The surface this binder covers, on an arginase family protein from Bacillota, is made mostly of loops, with a short stretch of helix alongside. It offers a mix of charged, aromatic and aliphatic side chains, as well as exposed backbone. The binder is a 71-residue minibinder that meets it mainly through helices 1 and 4.

Target sequence: MEGLVSILNFDQVYQTQKFFYNIDYEWIELSDIKNANRYCEPQSLDIINKRLKRRKNKGIAFIGSGNYHYVTYLFMLEIQKPFTLILFDHHSDMIKPVCKSLISCGSWVLEALEDIPMLKKVIIVGVGWDYTKFVYSYINEDVCVFSNDYILEEESIEEDIVFRTPTSQVYLSIDKDVLDESEALVNWDQGSMKLEQLIDLIQYINKHKRICGIDICGEYPITPSESFLQKSLKAT

Starting binder sequence: MTPDQVEELVRGLADHYWYIAGRRVSARDQERLIRKLRRLSDAEAEAELVRYFRDDPDRARLIRAYFRELQ

A model of the two together, with the target as the first chain:
Amino acid sequence: MEGLVSILNFDQVYQTQKFFYNIDYEWIELSDIKNANRYCEPQSLDIINKRLKRRKNKGIAFIGSGNYHYVTYLFMLEIQKPFTLILFDHHSDMIKPVCKSLISCGSWVLEALEDIPMLKKVIIVGVGWDYTKFVYSYINEDVCVFSNDYILEEESIEEDIVFRTPTSQVYLSIDKDVLDESEALVNWDQGSMKLEQLIDLIQYINKHKRICGIDICGEYPITPSESFLQKSLKAT
Amino acid sequence: MTPDQVEELVRGLADHYWYIAGRRVSARDQERLIRKLRRLSDAEAEAELVRYFRDDPDRARLIRAYFRELQ
């Protein structure tokens, strides 16, 4: 594997983190690109794509917040052989787009299914019950869903995931919201995947399929109030 | 826009608002918007929707893109 990671800086979420300081990484500056938050304008997408094509590391990319998950579409366009997307996400990212000219963090999977001829199947792992309704018209032929509730009831889904993967190559996309982290919990603690479970699944997939790329998103976006709070905490 | 296009747009914007931003457009507001927009020109409908969602500039971009595609 050439190089280790690419860090995409859209929104400053990685500047306070240090997990990558001890490994070889590329920092890709994207924070100057306007009209890219949640719904990306075509001109902005073109600029993003041109900068991403200059990256030397094609293995693992950290995208930032989930607002930019549509970047996975650009990475998948580069794949030249049949592949399956395995998407670890609490959301399906298959909501019907309002318009075709903007690609969004909520509908990019639909764009990928329509536009990427090498993409043969999408497997979505960890989808919450409230979001499975957005995939019903696409289930069975091109899309397979392992809902959050199904994962909690079944302790071992890795064989099923591999069985349902029709290609020898897979691309992995991970939204951290599949994990039990920034939860809206109260009196409900289930429903989120454990980090160990996710790592075990990825290792099993890697044993049986060729992983041609990985991206990770779902960092918490910094807002003015949260940035102020972080500075206040540091001052103590 | 036709009456069906108006309804599809308002429902789609409400779904996207909830799905992406975690905010709701109430059923009452959706019905009110649908009735109002059905009586407006495309340009007037665009302005009204941008005004309704004025707290989020991403939605203004989405709305403007929709109306560009109608042409």

All structures are computed, and each substitution's effect is inferred from the modelled interface rather than measured.

## Trial 1: positions 12 and 13

Following G to D at position 12 and L to A at position 13, the binder is predicted to bind about as tightly as the starting design. On helix 1, G12 only grazes target V98, whereas D12 forms a salt bridge with target K96. Meanwhile, A13 gives up most of the packing that L13 has against target V98. A gain and a loss may cancel, but neither substitution is tested alone, and neither is kept.

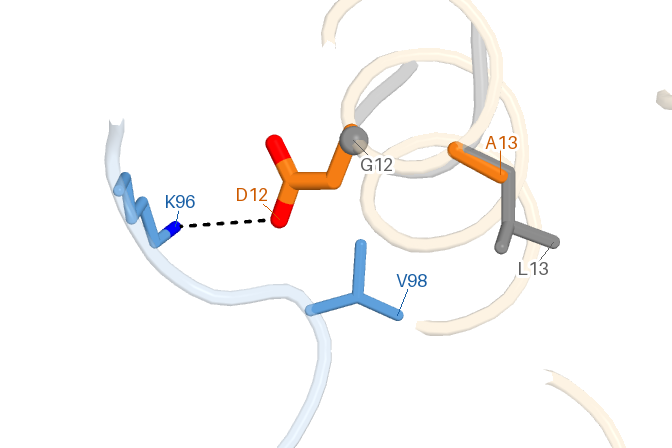
G to D at position 12 and L to A at position 13 near target K96 and V98, with old side chains gray, new ones orange and target residues blue. In every panel, a dashed line is a polar contact in that particular model; the discussion ignores those that don't recur across predictions.

## Trial 2: position 16

If H to Q at position 16 is tested, it should come out level with the starting design. Both residues reach from helix 1 to pack against target V98 and hydrogen bond to the backbone of target K96. Glutamine trades contact with target I95 for a hydrogen bond to target Y39, while binder W18 loses contact with target Y131. The exchange appears even, and H16 stays.

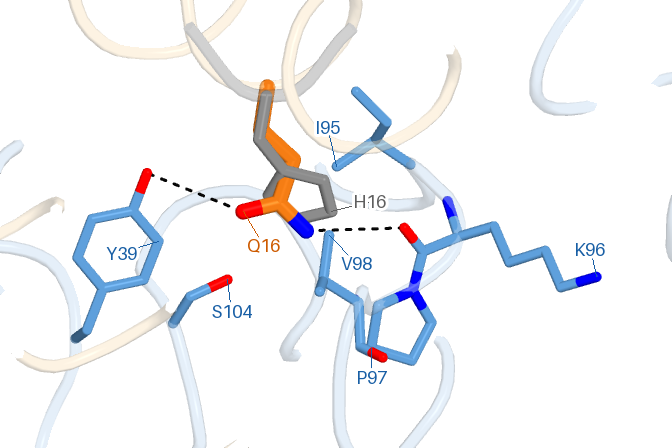
H to Q at position 16, with target Y39, I95, K96 and V98.

## Trial 3: position 58

When D to Y at position 58 is introduced, predicted binding is weakened. On helix 4, tyrosine preserves the hydrogen bond to target N37 and lies against target R38 and Y39, but cannot reproduce the aspartate's salt bridge with R38. A small acid probably suits this arginine-bearing loop better than a bulky neutral ring. D58 stays.

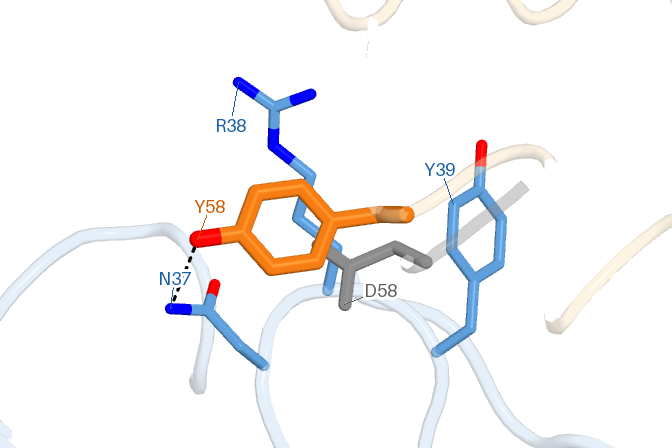
D to Y at position 58, with target N37, R38 and Y39.

## Trial 4: position 20

The binder is modified through I to V at position 20, and its computed affinity holds steady. I20, on helix 1, rests against target R38, Y39, C105 and G106. Valine, one carbon smaller, retains only R38 and C105 of these, at no evident cost. It is not kept.

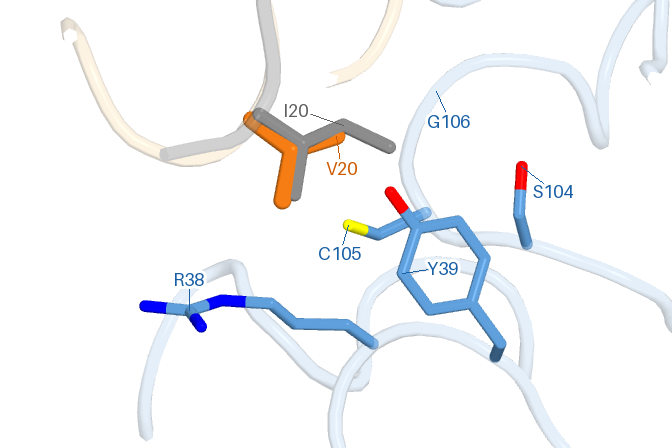
I to V at position 20, with target R38, Y39, C105 and G106.

## Trial 5: position 20

Following I to M at position 20, the binder is expected to bind more tightly. Methionine contacts target Y39, C105 and G106, as isoleucine does, and loses target R38 in this model, so the contacts alone do not explain the gain. Its flexible, unbranched chain may settle between these loops more comfortably than branched isoleucine or valine. M20 is carried forward in the best design so far.

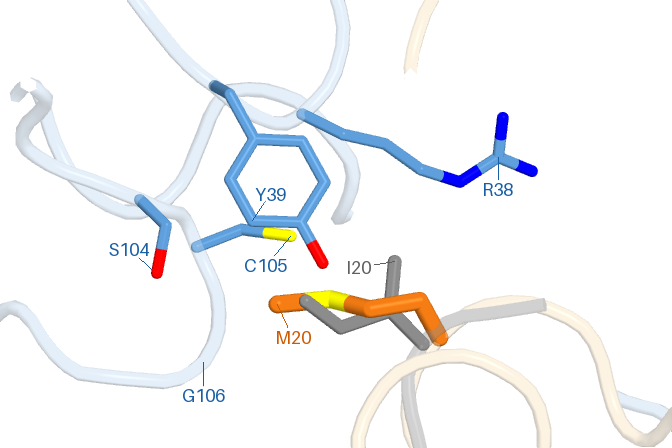
I to M at position 20, with target R38, Y39, C105 and G106.

## Trial 6: positions 9 and 69

If L to A at position 9 and E to G at position 69 are tested together, they are predicted to fall far behind the best design so far. Beforehand, binder L9 brushes target V98, while binder E69 lies along target C99, K100 and S101, hydrogen bonding to the backbone of the last two and to the serine side chain. Afterwards, the binder cannot be placed reliably, so its contacts are unknown. Glycine removes the bonding side chain and may loosen helix 4, and alanine may weaken packing around helix 1, but this trial cannot separate the effects. Both are dropped.

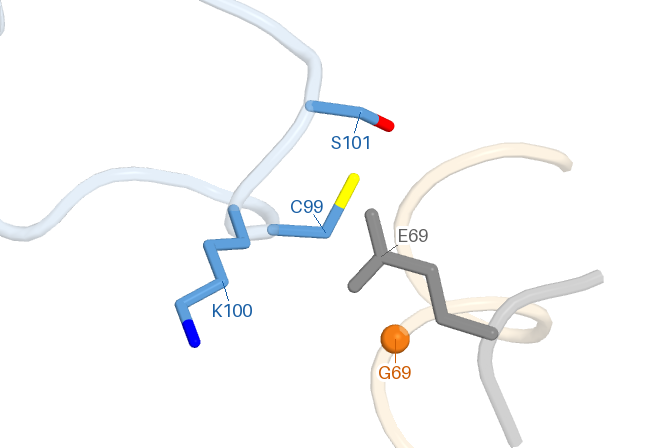
E to G at position 69, with target C99, K100 and S101.

## Trial 7: position 59

When R to L at position 59 enters the best design so far, modelled binding improves. R59, on helix 4, packs against target Y39 and hydrogen bonds to it, whereas leucine hardly reaches it. Elsewhere, binder H16 gains contact with that tyrosine and binder M20 loses target G106. Direct contacts do not account for the improvement, though removing a positive charge near target R38 may help. L59 is carried forward.

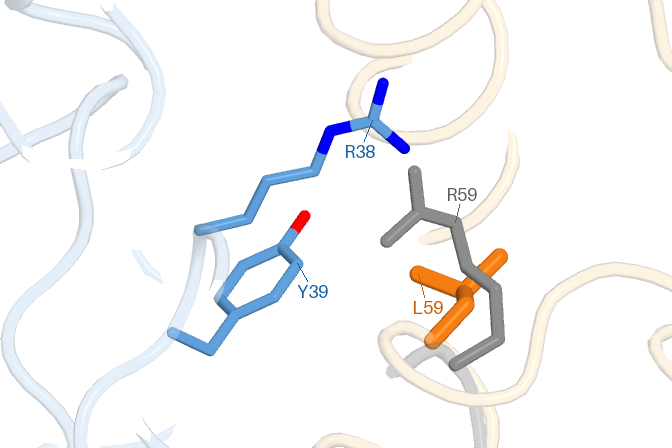
R to L at position 59, with target R38 and Y39.

## Trial 8: positions 15 and 69

The binder is modified through D to I at position 15 and E to D at position 69, and its predicted affinity rises. On helix 1, D15 touches target F134, while I15 spans both target I95 and F134, a plausible hydrophobic match. The shorter D69 keeps a hydrogen bond to target S101 but gives up the glutamate's packing and backbone bonds, and binder Y66 loses a contact with target C99. The substitutions arrive together, so neither can take the credit alone. Both are carried forward.

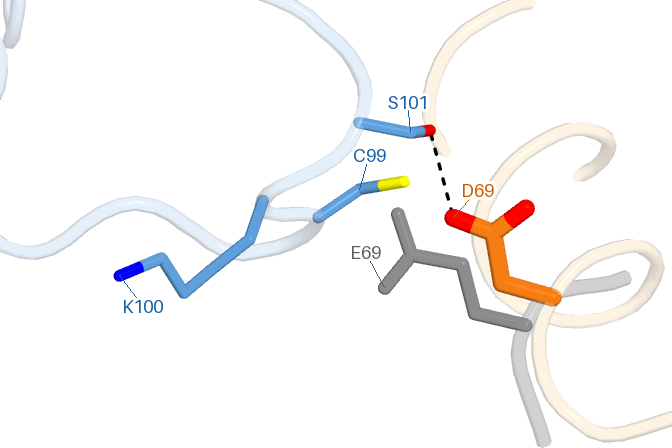
E to D at position 69, with target C99, K100 and S101.

## Trial 9: position 16

Following H to R at position 16, the binder is predicted to bind less tightly. Arginine keeps the bond to the backbone of target K96 and adds hydrogen bonds to target S104 and S107. However, the histidine's hydrogen bond to target Y39 disappears, and binder positions 13 and 16 both lose contact with target V98. Given the earlier tolerance of glutamine, arginine's length or charge may be what fits poorly. H16 stays.

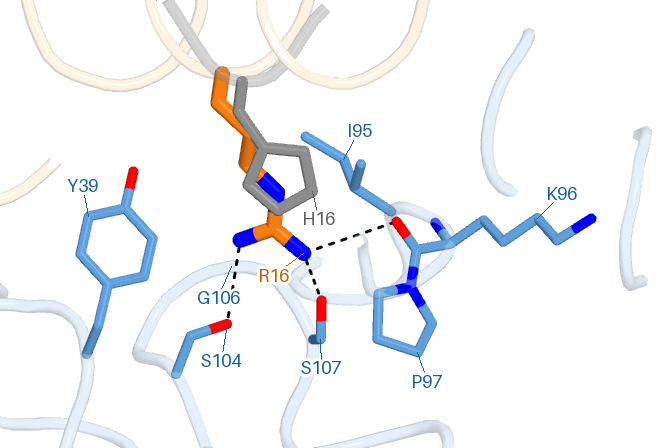
H to R at position 16, with target Y39, I95, K96, S104 and S107.

## Trial 10: position 66

If Y to I at position 66 is tested, it is expected to come out behind the best design so far. Isoleucine, on helix 4, keeps the tyrosine's contact with target V98 and adds target C99, while binder D56 gains a salt bridge with target R38. On helix 1, however, L13 loses target V98 and H16 loses its packing against target Y39. The large ring may help seat both helices around the target loop. Y66 stays.

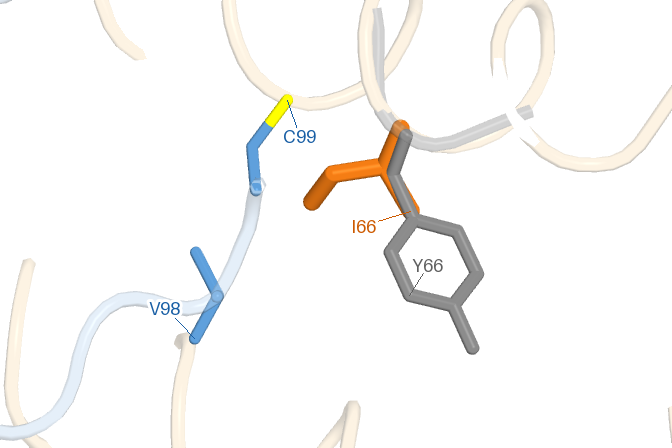
Y to I at position 66, with target V98 and C99.

## Trial 11: position 8

When E to K at position 8 is introduced, computed binding is essentially unchanged. The salt bridge from helix 1 to target K96 disappears, and the new lysine finds no lasting partner. The backbone of binder M20 gains a hydrogen bond to target R38. The lost bridge may contribute little, as is common for charge pairs exposed to water. E8 stays.

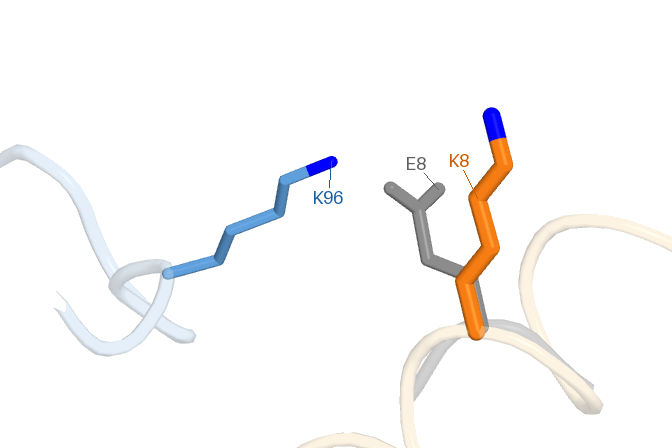
E to K at position 8, with target K96.

## Trial 12: position 61

The binder is altered through R to H at position 61, and its modelled affinity holds steady. From helix 4, R61 hydrogen bonds to the backbone of target N35, N37 and Y39 and forms a salt bridge with target E41. Histidine instead packs against target N35, Y39 and E41, hydrogen bonding to the last. New hydrogen bonds from the binder's M20 backbone to target R38 and from binder R68 to target S101 may help compensate. R61 stays.

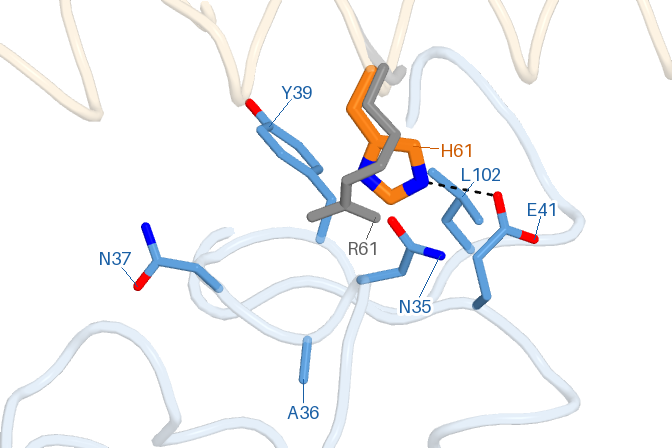
R to H at position 61, with target N35, N37, Y39 and E41.

## Trial 13: position 69

Following D to A at position 69, the binder is expected to bind about as tightly as the best design so far. Alanine loses the hydrogen bond to target S101 and makes no persistent contact, while binder L62 gains packing against target L102. An acid here therefore seems dispensable in this design, although D69 stays.

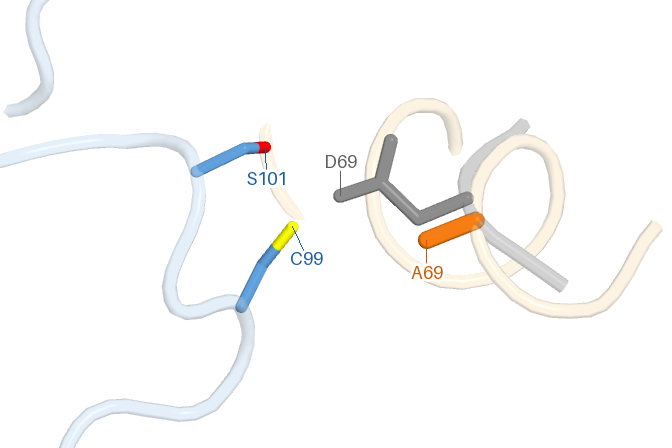
D to A at position 69, with target C99 and S101.

## Trial 14: position 9

If L to K at position 9 is tested, it should finish level with the best design so far. Where leucine only skims target V98, lysine hydrogen bonds to its backbone. Binder D56, L59 and L62 gain contacts with target R38, Y39 and C99, respectively, but binder Y66 loses target V98. The rearrangement brings no clear predicted benefit, and L9 stays.

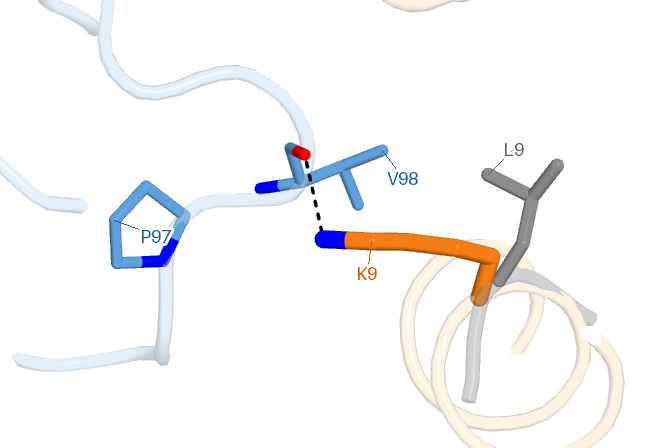
L to K at position 9, with target P97 and V98.

## Trial 15: position 59

When L to I at position 59 is introduced, predicted binding remains much the same. Isoleucine sits more fully against target Y39 than leucine does, and binder D56 gains a salt bridge with target R38. As with arginine earlier, closer contact with this tyrosine from position 59 brings no apparent advantage. L59 stays.

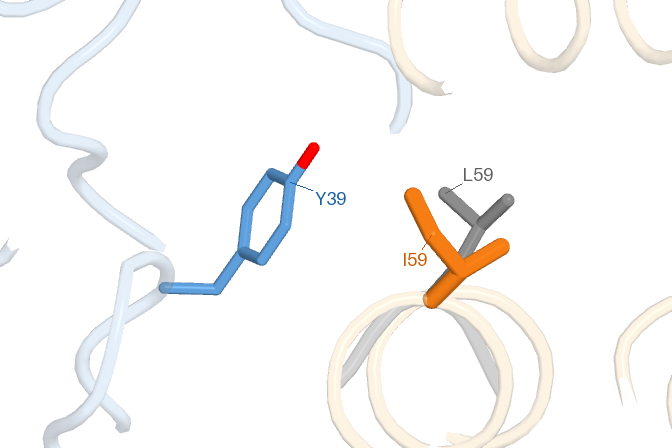
L to I at position 59, with target Y39.

## Trial 16: position 9

The binder is modified through L to I at position 9, and its computed affinity stays level. Isoleucine turns a glancing contact with target V98 into packing, and binder W18 picks up target W188. With lysine also tolerated, this position seems to accept quite different larger side chains. L9 stays.

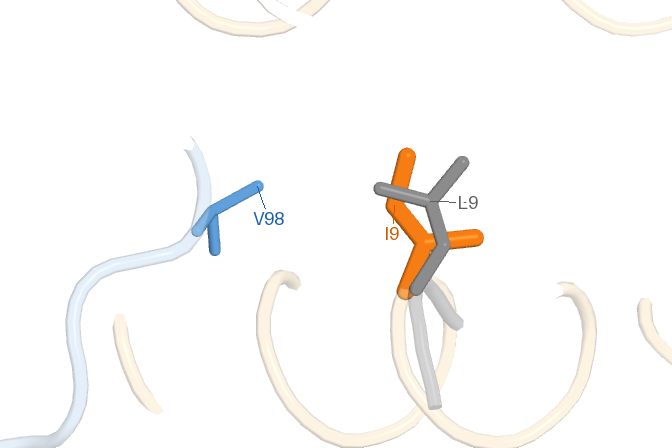
L to I at position 9, with target V98.

## Trial 17: position 8

Following E to T at position 8, the binder is predicted to bind about as tightly as the best design so far. Threonine loses the salt bridge with target K96 and forms no stable contact in its place. Neither removing nor reversing the charge has a clear effect, which suggests that the bridge is optional. E8 stays.

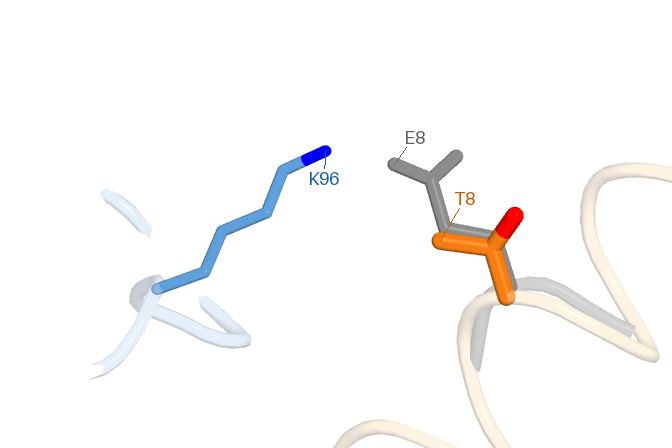
E to T at position 8, with target K96.

## The resulting design

The overall best is the design from trial 8, which is predicted to bind far better than the start. It carries D to I at position 15, I to M at position 20, R to L at position 59 and E to D at position 69.

Final binder sequence: MTPDQVEELVRGLAIHYWYMAGRRVSARDQERLIRKLRRLSDAEAEAELVRYFRDDPDLARLIRAYFRDLQ

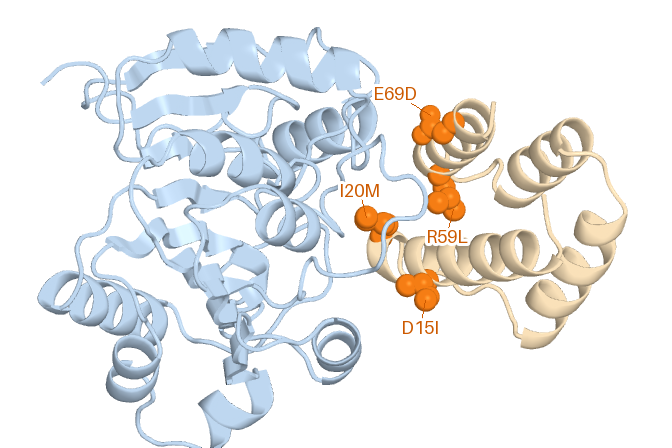
The whole final complex, with the target pale blue, the binder pale orange and the side chains that differ from the start as orange spheres.

## What this target wants from a binder

On binder helix 1, the predictions favor methionine at position 20, against target R38, Y39 and C105, and a medium-sized polar residue, histidine or glutamine, at position 16, bonding to the backbone of target K96. Hydrophobic I15, against target I95 and F134, is favored in combination with D69. Binder W18 and Y19 cover target Y131 and F134, and Y19 also hydrogen bonds to target S92 and D93. Both aromatics look central, though neither is varied.

On helix 4, the predictions favor aspartate at position 58 beside target N37 and R38, an aliphatic residue at position 59, and tyrosine at position 66, which joins binder L13, H16 and L62 around target V98. Either arginine or histidine serves at position 61, facing target E41. Binder positions 8, 9 and 69 tolerate the single substitutions tried.

The predictions argue against arginine at positions 16 and 59, tyrosine at 58, isoleucine at 66 and, most strongly, alanine at 9 paired with glycine at 69. Extra contacts alone are a poor guide, particularly when they come at the expense of helix 1's packing around target V98.